# Mutating a nanobody against a Paenibacillus DUF4279 protein

Target, a DUF4279 domain-containing protein from Paenibacillus: MEKTSIIARFKIYADDFSIDDVSNVLQKDPSDFTIKGQQGKFTVAKETSWNIYTPMSESLDVNQQLGELLSILRPKKVQLLELKDKYQLNYLFSIIIKIKNNQTPAIYFEHDIIEFAHDIKAEFDIDLYVS

Starting nanobody: QVQLQESGGGLVQAGGSLRLSCAASGSNIRKYHVGWYRQAPGKQRELVAHSYSPDSITYADSVKGRFTISRDNAKNTVYLQMNSLKPEDTAVYYCNAFRVDGDDDLDMYWGQGTQVTVSS

Predicted structure:
Amino acid sequence: MEKTSIIARFKIYADDFSIDDVSNVLQKDPSDFTIKGQQGKFTVAKETSWNIYTPMSESLDVNQQLGELLSILRPKKVQLLELKDKYQLNYLFSIIIKIKNNQTPAIYFEHDIIEFAHDIKAEFDIDLYVS
Amino acid sequence: QVQLQESGGGLVQAGGSLRLSCAASGSNIRKYHVGWYRQAPGKQRELVAHSYSPDSITYADSVKGRFTISRDNAKNTVYLQMNSLKPEDTAVYYCNAFRVDGDDDLDMYWGQGTQVTVSS
Repeated sequence: MEKTSIIARFKIYADDFSIDDVSNVLQKDPSDFTIKGQQGKFTVAKETSWNIYTPMSESLDVNQQLGELLSILRPKKVQLLELKDKYQLNYLFSIIIKIKNNQTPAIYFEHDIIEFAHDIKAEFDIDLYVS
Repeated sequence: QVQLQESGGGLVQAGGSLRLSCAASGSNIRKYHVGWYRQAPGKQRELVAHSYSPDSITYADSVKGRFTISRDNAKNTVYLQMNSLKPEDTAVYYCNAFRVDGDDDLDMYWGQGTQVTVSS
């Protein structure tokens, strides 16, 4: 199975905030989280974060993954804005791609994700792994 | 390094049931997103079911209400209970596990696949 794979992540982060409060307000448990100051293998965590991930896909179209995140997050827009004001949170959409056999996905952003990210002041990040 | 091994595939009549197992070794699968994928001949591999926790489960529309993903962390094993099987469920079924570590590195593994054949 030597196919390119795509995972999308939505990350909420700041210096300090309550993971449980975010989960309760959004009515969604995170896939994982970190606490600022938490010991890692080589470093101490520089920020607190709350993350959700899409399932892995081999579709070669990142908008499928972003659409899945949007379906989860769009109904929660008001809550995301409230939490951002409360904790001064940062929002990030990450696209994590493991490239195989030079099979590259189409990377482009459709209007709906651009509009939503703008409305909540989210940024985008793309992590490419070539192996 | 994690290794995944599927079992439980076979030939079954339409309307029947099968339970697939995916035994993990080399690491505790508790912290992994786990999923079942399937690939019919000449088609792209597609998601069937995905789970991180009991509160985070996703099914393909074509299998909702018929298939159930579960895991037993004590046995380090993922299951797919397949009920009301249809000929269009015929495929090789693959187990997948992934996590993103604290350095944002993707750690992902596949099983070898198990054949499911549903006859009409």

The site lay across the target's strands, including Ser5, Ile7, Arg9, Ser31, Tyr53, Ile96, Lys98 and Tyr129, and extended to a loop bearing Pro55, Met56 and Glu58. The binder met it with all three complementarity-determining regions (CDRs) and part of its framework. Residues are numbered sequentially along each chain, not by an antibody scheme.

All structures and mutation outcomes were computed predictions rather than measurements.

## M108D

The binder with M108D was predicted to fall far short of the starting design. In CDR3, Met108 had rested against target Ser5. The aspartate variant could not be placed reliably on the target, so its contacts were unknown. A short, charged side chain may have been costly where a nonpolar one had packed. The starting sequence remained the working design.

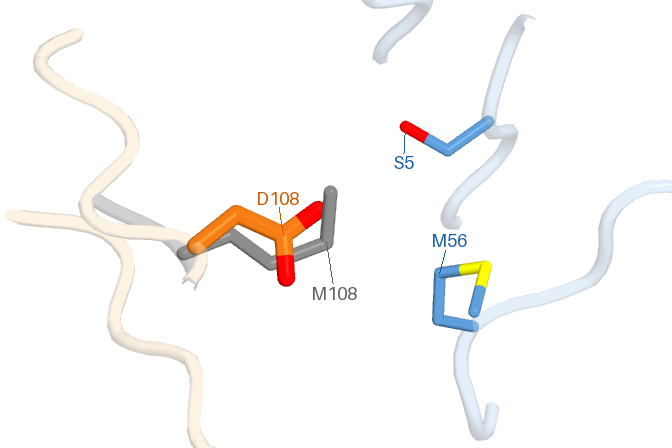
M108D overlaid on the earlier design's pose near target Ser5 and Met56, with the old side chain gray, the new one orange and target residues blue. In every panel, a dashed line is a polar contact in that particular model; the description keeps to bonds found in a majority of the models.

## S56N

By the model's reckoning, the S56N variant was a stronger binder than the working design. Ser56 in CDR2 had only grazed target Lys28, whereas asparagine formed a hydrogen bond with it. The longer side chain probably brought an acceptor within reach of the lysine. S56N was carried forward.

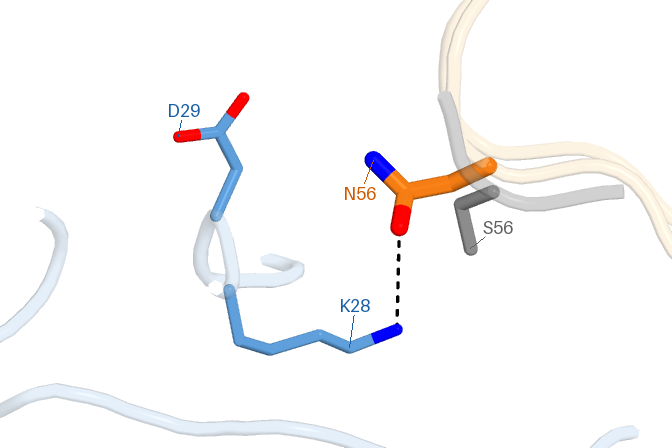
S56N beside target Lys28 and Asp29.

## N28P+Y52F+G102V

For predicted binding, N28P+Y52F+G102V was beneficial. Binder position 28, in CDR1, made no steady contact before or after. In CDR2, Phe52 gave up tyrosine's hydrogen bond to the target Ser31 backbone but extended its packing from Ser31 to Tyr53, Thr54 and Pro55. In CDR3, where glycine had no lasting partner, Val102 settled against target Thr34, Gln38, Gly40 and Ala45.

Binder His33 also gained a hydrogen bond to target Asp32, while binder Asn56 lost its bond to target Lys28. Broader nonpolar packing plausibly drove the gain, though this variant could not apportion the credit. All three mutations joined the working design.

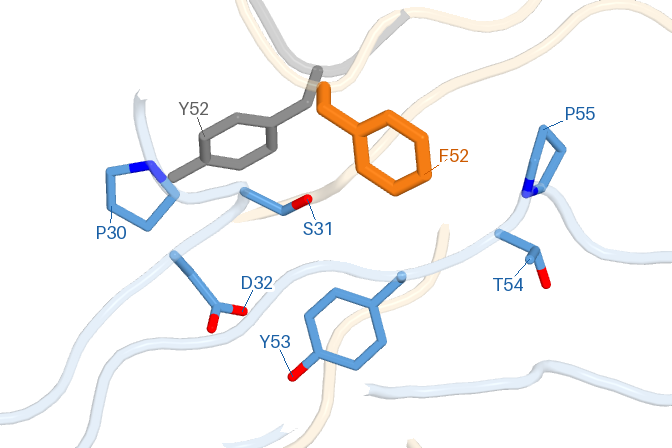
Y52F among target Ser31, Tyr53, Thr54 and Pro55.

## V100I

Computed binding after V100I was on par with that of the working design. This CDR3 position kept its contact with target Tyr53 and now reached Ile96, but binder Val102 lost target Thr34. The extra carbon seemingly redistributed packing without improving it, and valine stayed.

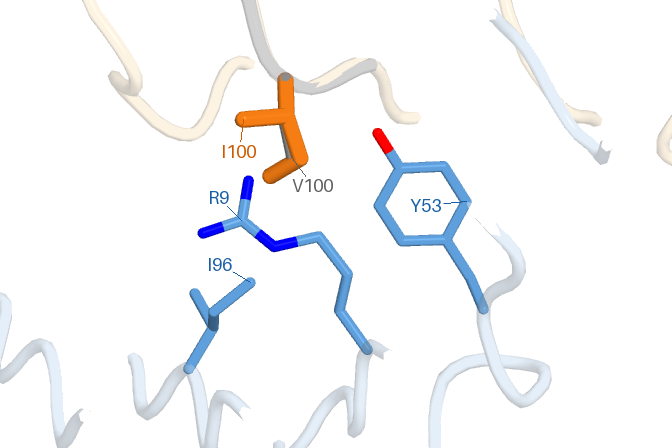
V100I near target Arg9, Tyr53 and Ile96.

## D103A

Next came D103A, which left predicted binding about the same. Asp103 in CDR3 had hydrogen-bonded to target Thr43 and the backbone of Lys41 and Phe42; alanine merely brushed Thr43. Such bonds compete with water and may have been worth little, or their loss may have been offset as binder Asp104 lost its close approach to target Asp125 and Asp127. The mutation was not kept.

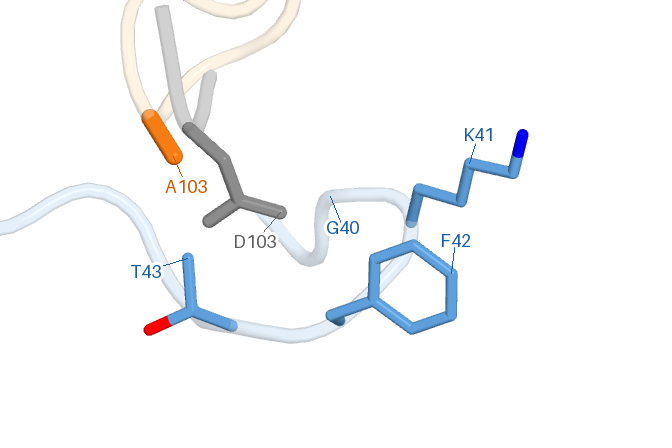
D103A beside target Lys41, Phe42 and Thr43.

## N56T

The binder with N56T matched the working design in the prediction. By now binder Asn56 only skimmed target Lys28 and Ser31, and threonine likewise skimmed Lys28. With the earlier hydrogen bond already gone, there was apparently little to lose. Asparagine remained.

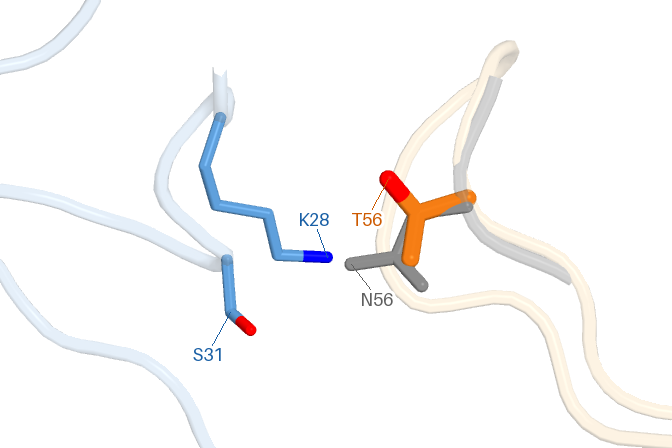
N56T near target Lys28 and Ser31.

## F98Y

As modelled, the F98Y variant was about as good a binder as the working design. Phe98 in CDR3 had lain against target Ile7 and Tyr53. Tyrosine kept both, reached target Met56 and hydrogen-bonded to the Thr54 backbone. The cost of stripping water from its hydroxyl may have cancelled these gains, and it was not adopted.

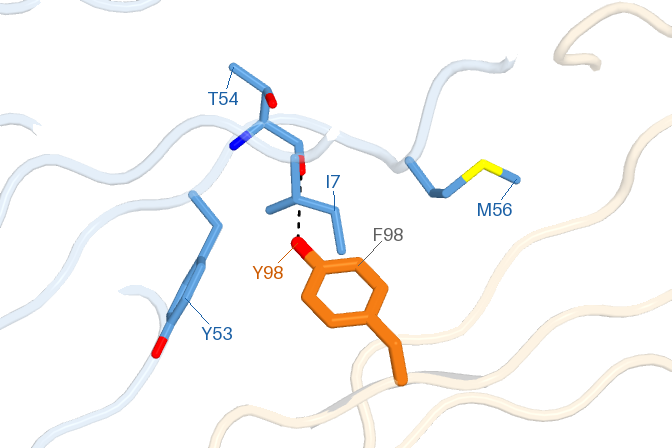
F98Y with target Ile7, Tyr53, Thr54 and Met56.

## H50N+F52M+L106W

As far as predicted binding went, H50N+F52M+L106W was highly detrimental. In CDR2, Asn50 still met target Pro55, and Met52 retained phenylalanine's partners. In CDR3, Leu106 had packed against target Ile7, Ile96, Lys98 and Tyr129; tryptophan lost Tyr129 but added Ser5, Met56 and a backbone hydrogen bond to Lys98.

Meanwhile, binder His33 and Phe98 both lost target Tyr53. A bulky ring may have displaced its neighbours, or the CDR2 replacements may have fitted less snugly, but no mutation could be singled out. The set was dropped.

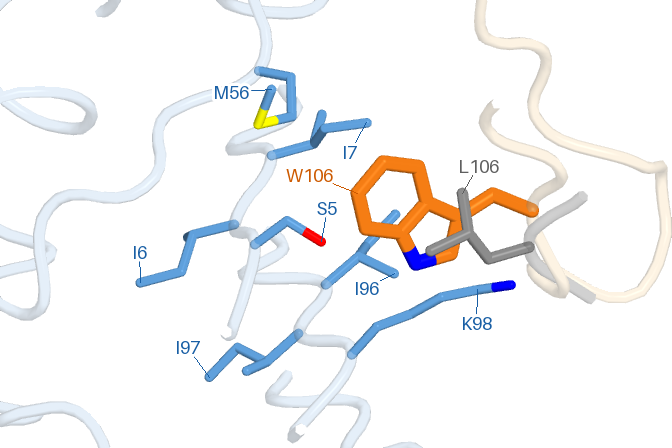
L106W among target Ser5, Ile7, Met56, Ile96 and Lys98.

## D104Y

Expected binding after D104Y was worse than that of the working design. Asp104 in CDR3 had formed a salt bridge with target Arg9, despite lying near the like charges of Asp125 and Asp127. Tyrosine kept the backbone hydrogen bond to target Tyr129 and hydrogen-bonded to Lys11 and Glu47. The salt bridge apparently outweighed both those new bonds and the relief from repulsion, so aspartate stayed.

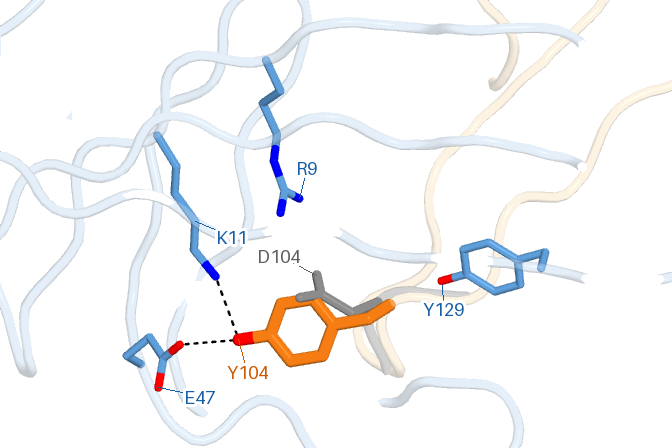
D104Y with target Arg9, Lys11, Glu47 and Tyr129.

## F98W

Then came F98W, which helped predicted binding. Tryptophan preserved this CDR3 position's packing against target Ile7 and Tyr53 and added Met56, while binder Leu106 gained a backbone hydrogen bond to target Tyr129. F98Y had produced both additions without benefit, so they alone did not explain the result. Perhaps the larger indole covered this hydrophobic patch more fully. F98W entered the working design.

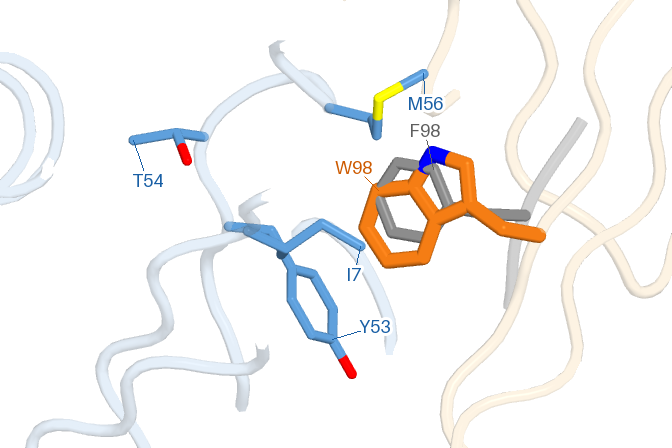
F98W beside target Ile7, Tyr53, Thr54 and Met56.

## N56S+N96H+W98L

The binder with N56S+N96H+W98L was predicted to underperform the working design by a wide margin. Binder position 56 stayed at the fringe, near target Lys28 and Ser31. In CDR3, His96 pressed against target Met56, which asparagine had only grazed, while Leu98 kept target Ile7 but lost Tyr53 and Met56. Reduced aromatic coverage was a plausible cause, although not an isolated one. None of these mutations was kept.

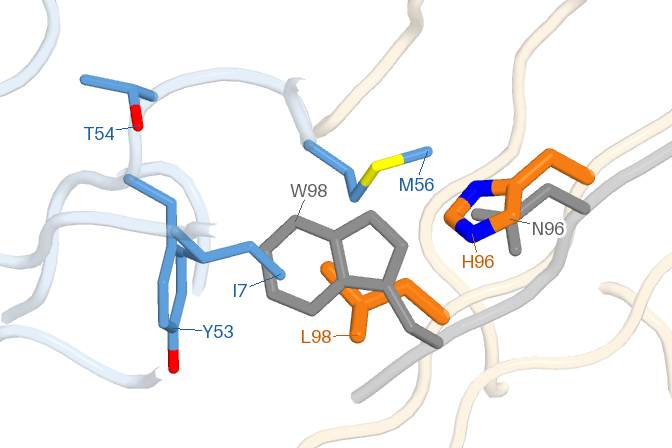
W98L and N96H near target Ile7, Tyr53 and Met56.

## L106D

By the model's reckoning, the L106D variant was a much weaker binder than the working design. Binder Leu106 had nestled against target Ile96, Lys98 and Tyr129. Aspartate retained only Lys98, forming a salt bridge and a backbone hydrogen bond with it. Charge pairing seemingly could not replace nonpolar packing here, and leucine stayed.

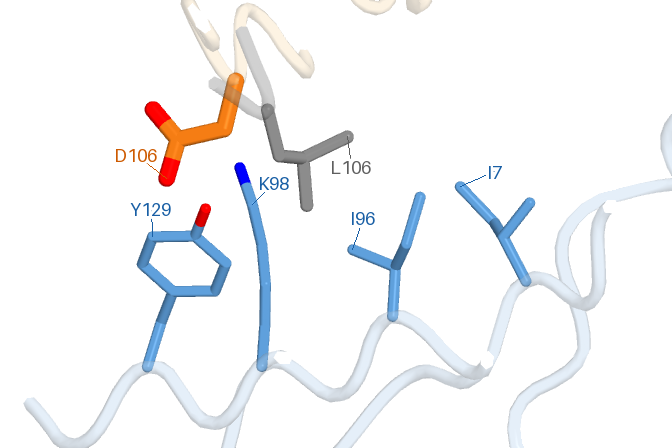
L106D among target Ile7, Ile96, Lys98 and Tyr129.

## H33I+F52I+W98F

For computed binding, H33I+F52I+W98F was detrimental. His33 in CDR1 had touched target Ser31, Asp32 and Tyr53 and hydrogen-bonded to Asp32; isoleucine kept only Tyr53. Binder Ile52 held target Ser31 but lost Tyr53, Thr54 and Pro55, while binder Phe98 met tryptophan's partners with a smaller ring. Any of these reductions could have contributed, and the working design stood.

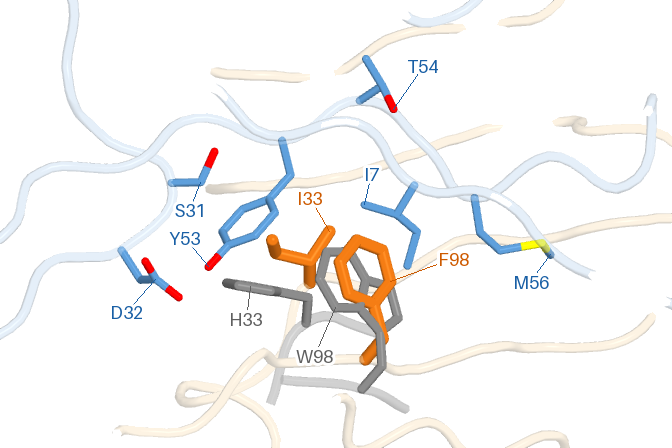
W98F and H33I with target Ile7, Ser31, Asp32, Tyr53 and Met56.

## N96M

Modelled binding after N96M was worse than that of the working design. Methionine turned binder Asn96's glancing contact with target Met56 into real packing, but binder Trp98 lost that same partner, and binder Leu106 lost target Tyr129. The longer side chain may have competed with tryptophan for space. It was not retained.

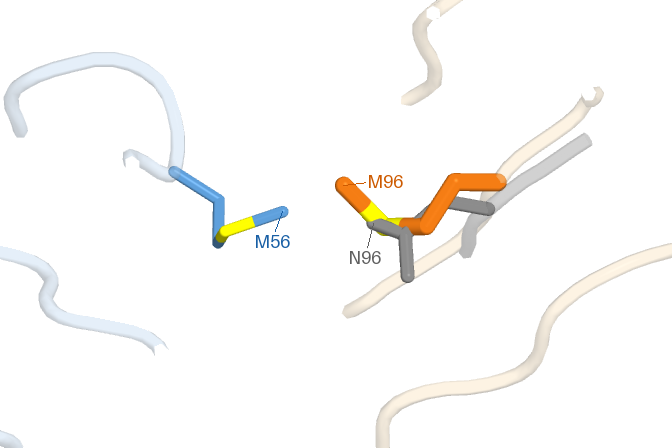
N96M beside target Met56.

## V102G

The reversion V102G hurt predicted binding. Binder Val102 had fitted against target Thr34, Gly40, Thr43 and Ala45, whereas glycine scarcely reached Thr43. Neighbouring binder Asp101 also lost its hold on target Gly40 and Lys41. This single mutation showed that valine contributed in its own right, probably through packing and by restraining CDR3. Valine stayed.

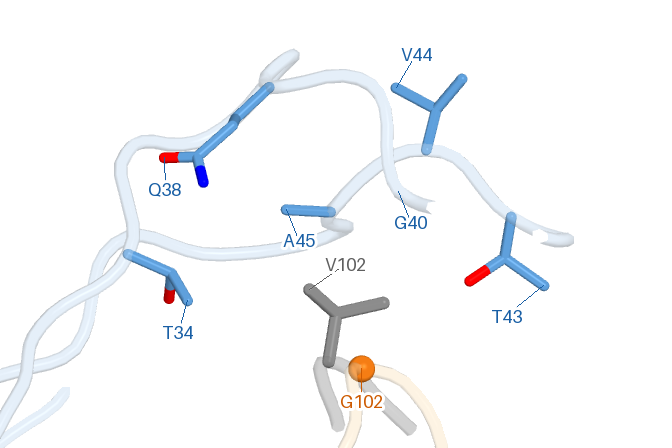
V102G among target Thr34, Gly40, Thr43 and Ala45.

## W98D

The binder with W98D was predicted to trail the working design badly. Where binder Trp98 had spanned target Ile7, Tyr53 and Met56, aspartate made only faint contact with Ile7. Removing a large ring and placing a charge beside a hydrophobic patch probably both carried a cost. The mutation was discarded.

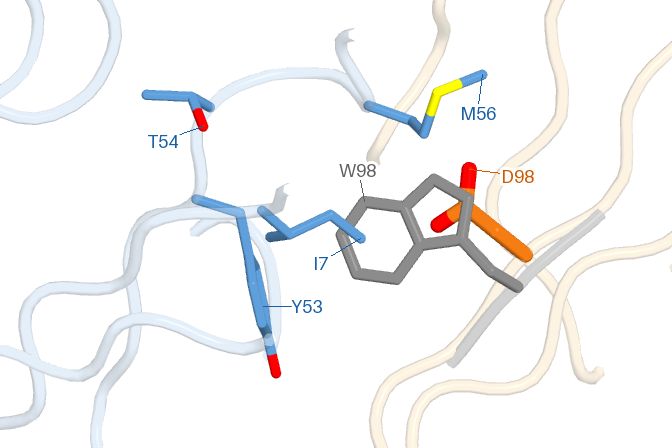
W98D near target Ile7, Tyr53 and Met56.

## N96E

As modelled, the N96E variant was a weaker binder than the working design. Glutamate packed against target Met56 more closely than asparagine had, and binder Trp98 again lost that contact. The resemblance to N96M suggested that side-chain length mattered more than charge here. Asparagine remained.

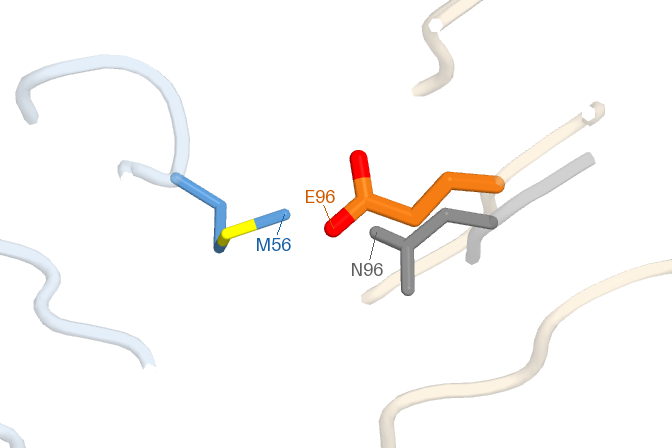
N96E beside target Met56.

## F52V

As far as predicted binding went, F52V was severely detrimental. Valine at this CDR2 position kept target Ser31 but lost Tyr53, Thr54 and Pro55, and binder His33 lost its packing and hydrogen bond with target Asp32. A short, branched side chain apparently could not bridge the surface that the ring had covered. Phenylalanine stayed.

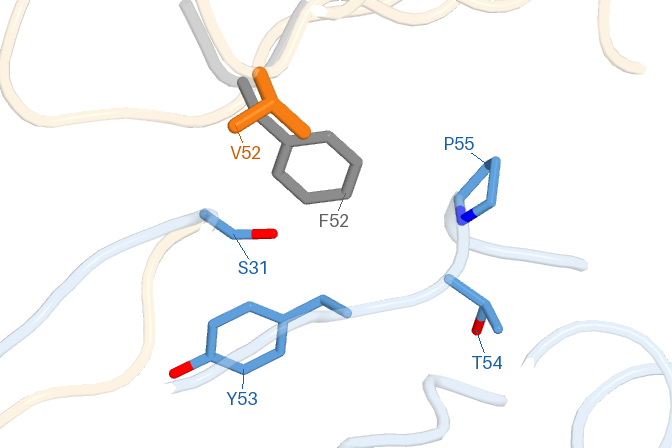
F52V with target Ser31, Tyr53, Thr54 and Pro55.

## The final design and the target's preferences

The best design overall carried N28P+Y52F+S56N+F98W+G102V. It was predicted to bind far better than the starting nanobody, with a confidently modelled interface.

Final sequence: QVQLQESGGGLVQAGGSLRLSCAASGSPIRKYHVGWYRQAPGKQRELVAHSFSPDNITYADSVKGRFTISRDNAKNTVYLQMNSLKPEDTAVYYCNAWRVDVDDDLDMYWGQGTQVTVSS

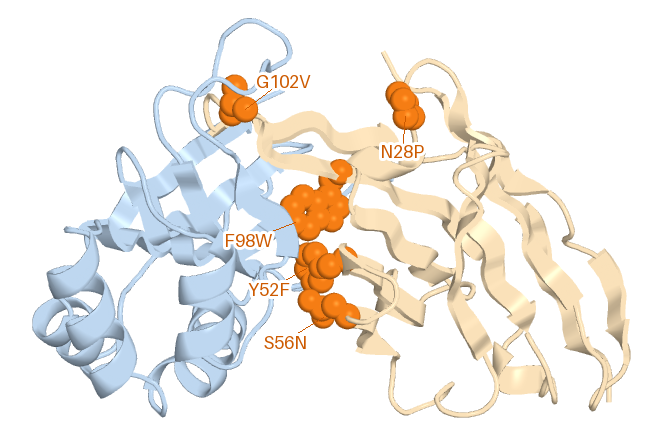
The whole final complex, with the target pale blue, the binder pale orange and side chains that differ from the start as orange spheres.

The predictions favored two aromatic anchors around target Tyr53: phenylalanine at binder position 52, spanning target Ser31 to Pro55, and tryptophan at 98, covering target Ile7 and Met56. They also favored nonpolar CDR3 side chains, with Val102 against the target's Gly40 to Ala45 loop, Leu106 against target Ile96, Lys98 and Tyr129, and Met108 against target Ser5.

Among polar residues, binder Asp104 was preferred to tyrosine and paired with target Arg9 and Lys11 in the final model. Binder His33 bonded to target Asp32 but was never mutated alone. Framework Tyr37 and Trp110 met target Met56, and framework Arg45 paired with target Glu58, though none was varied. Binder positions 56, 100 and 103 tolerated threonine, isoleucine and alanine, respectively.

The predictions disfavored aspartate at binder positions 98, 106 and 108, valine at 52, glycine at 102, and longer side chains at 96. Added contacts did not reliably improve computed binding, especially when they came at the expense of the aromatic anchors' packing.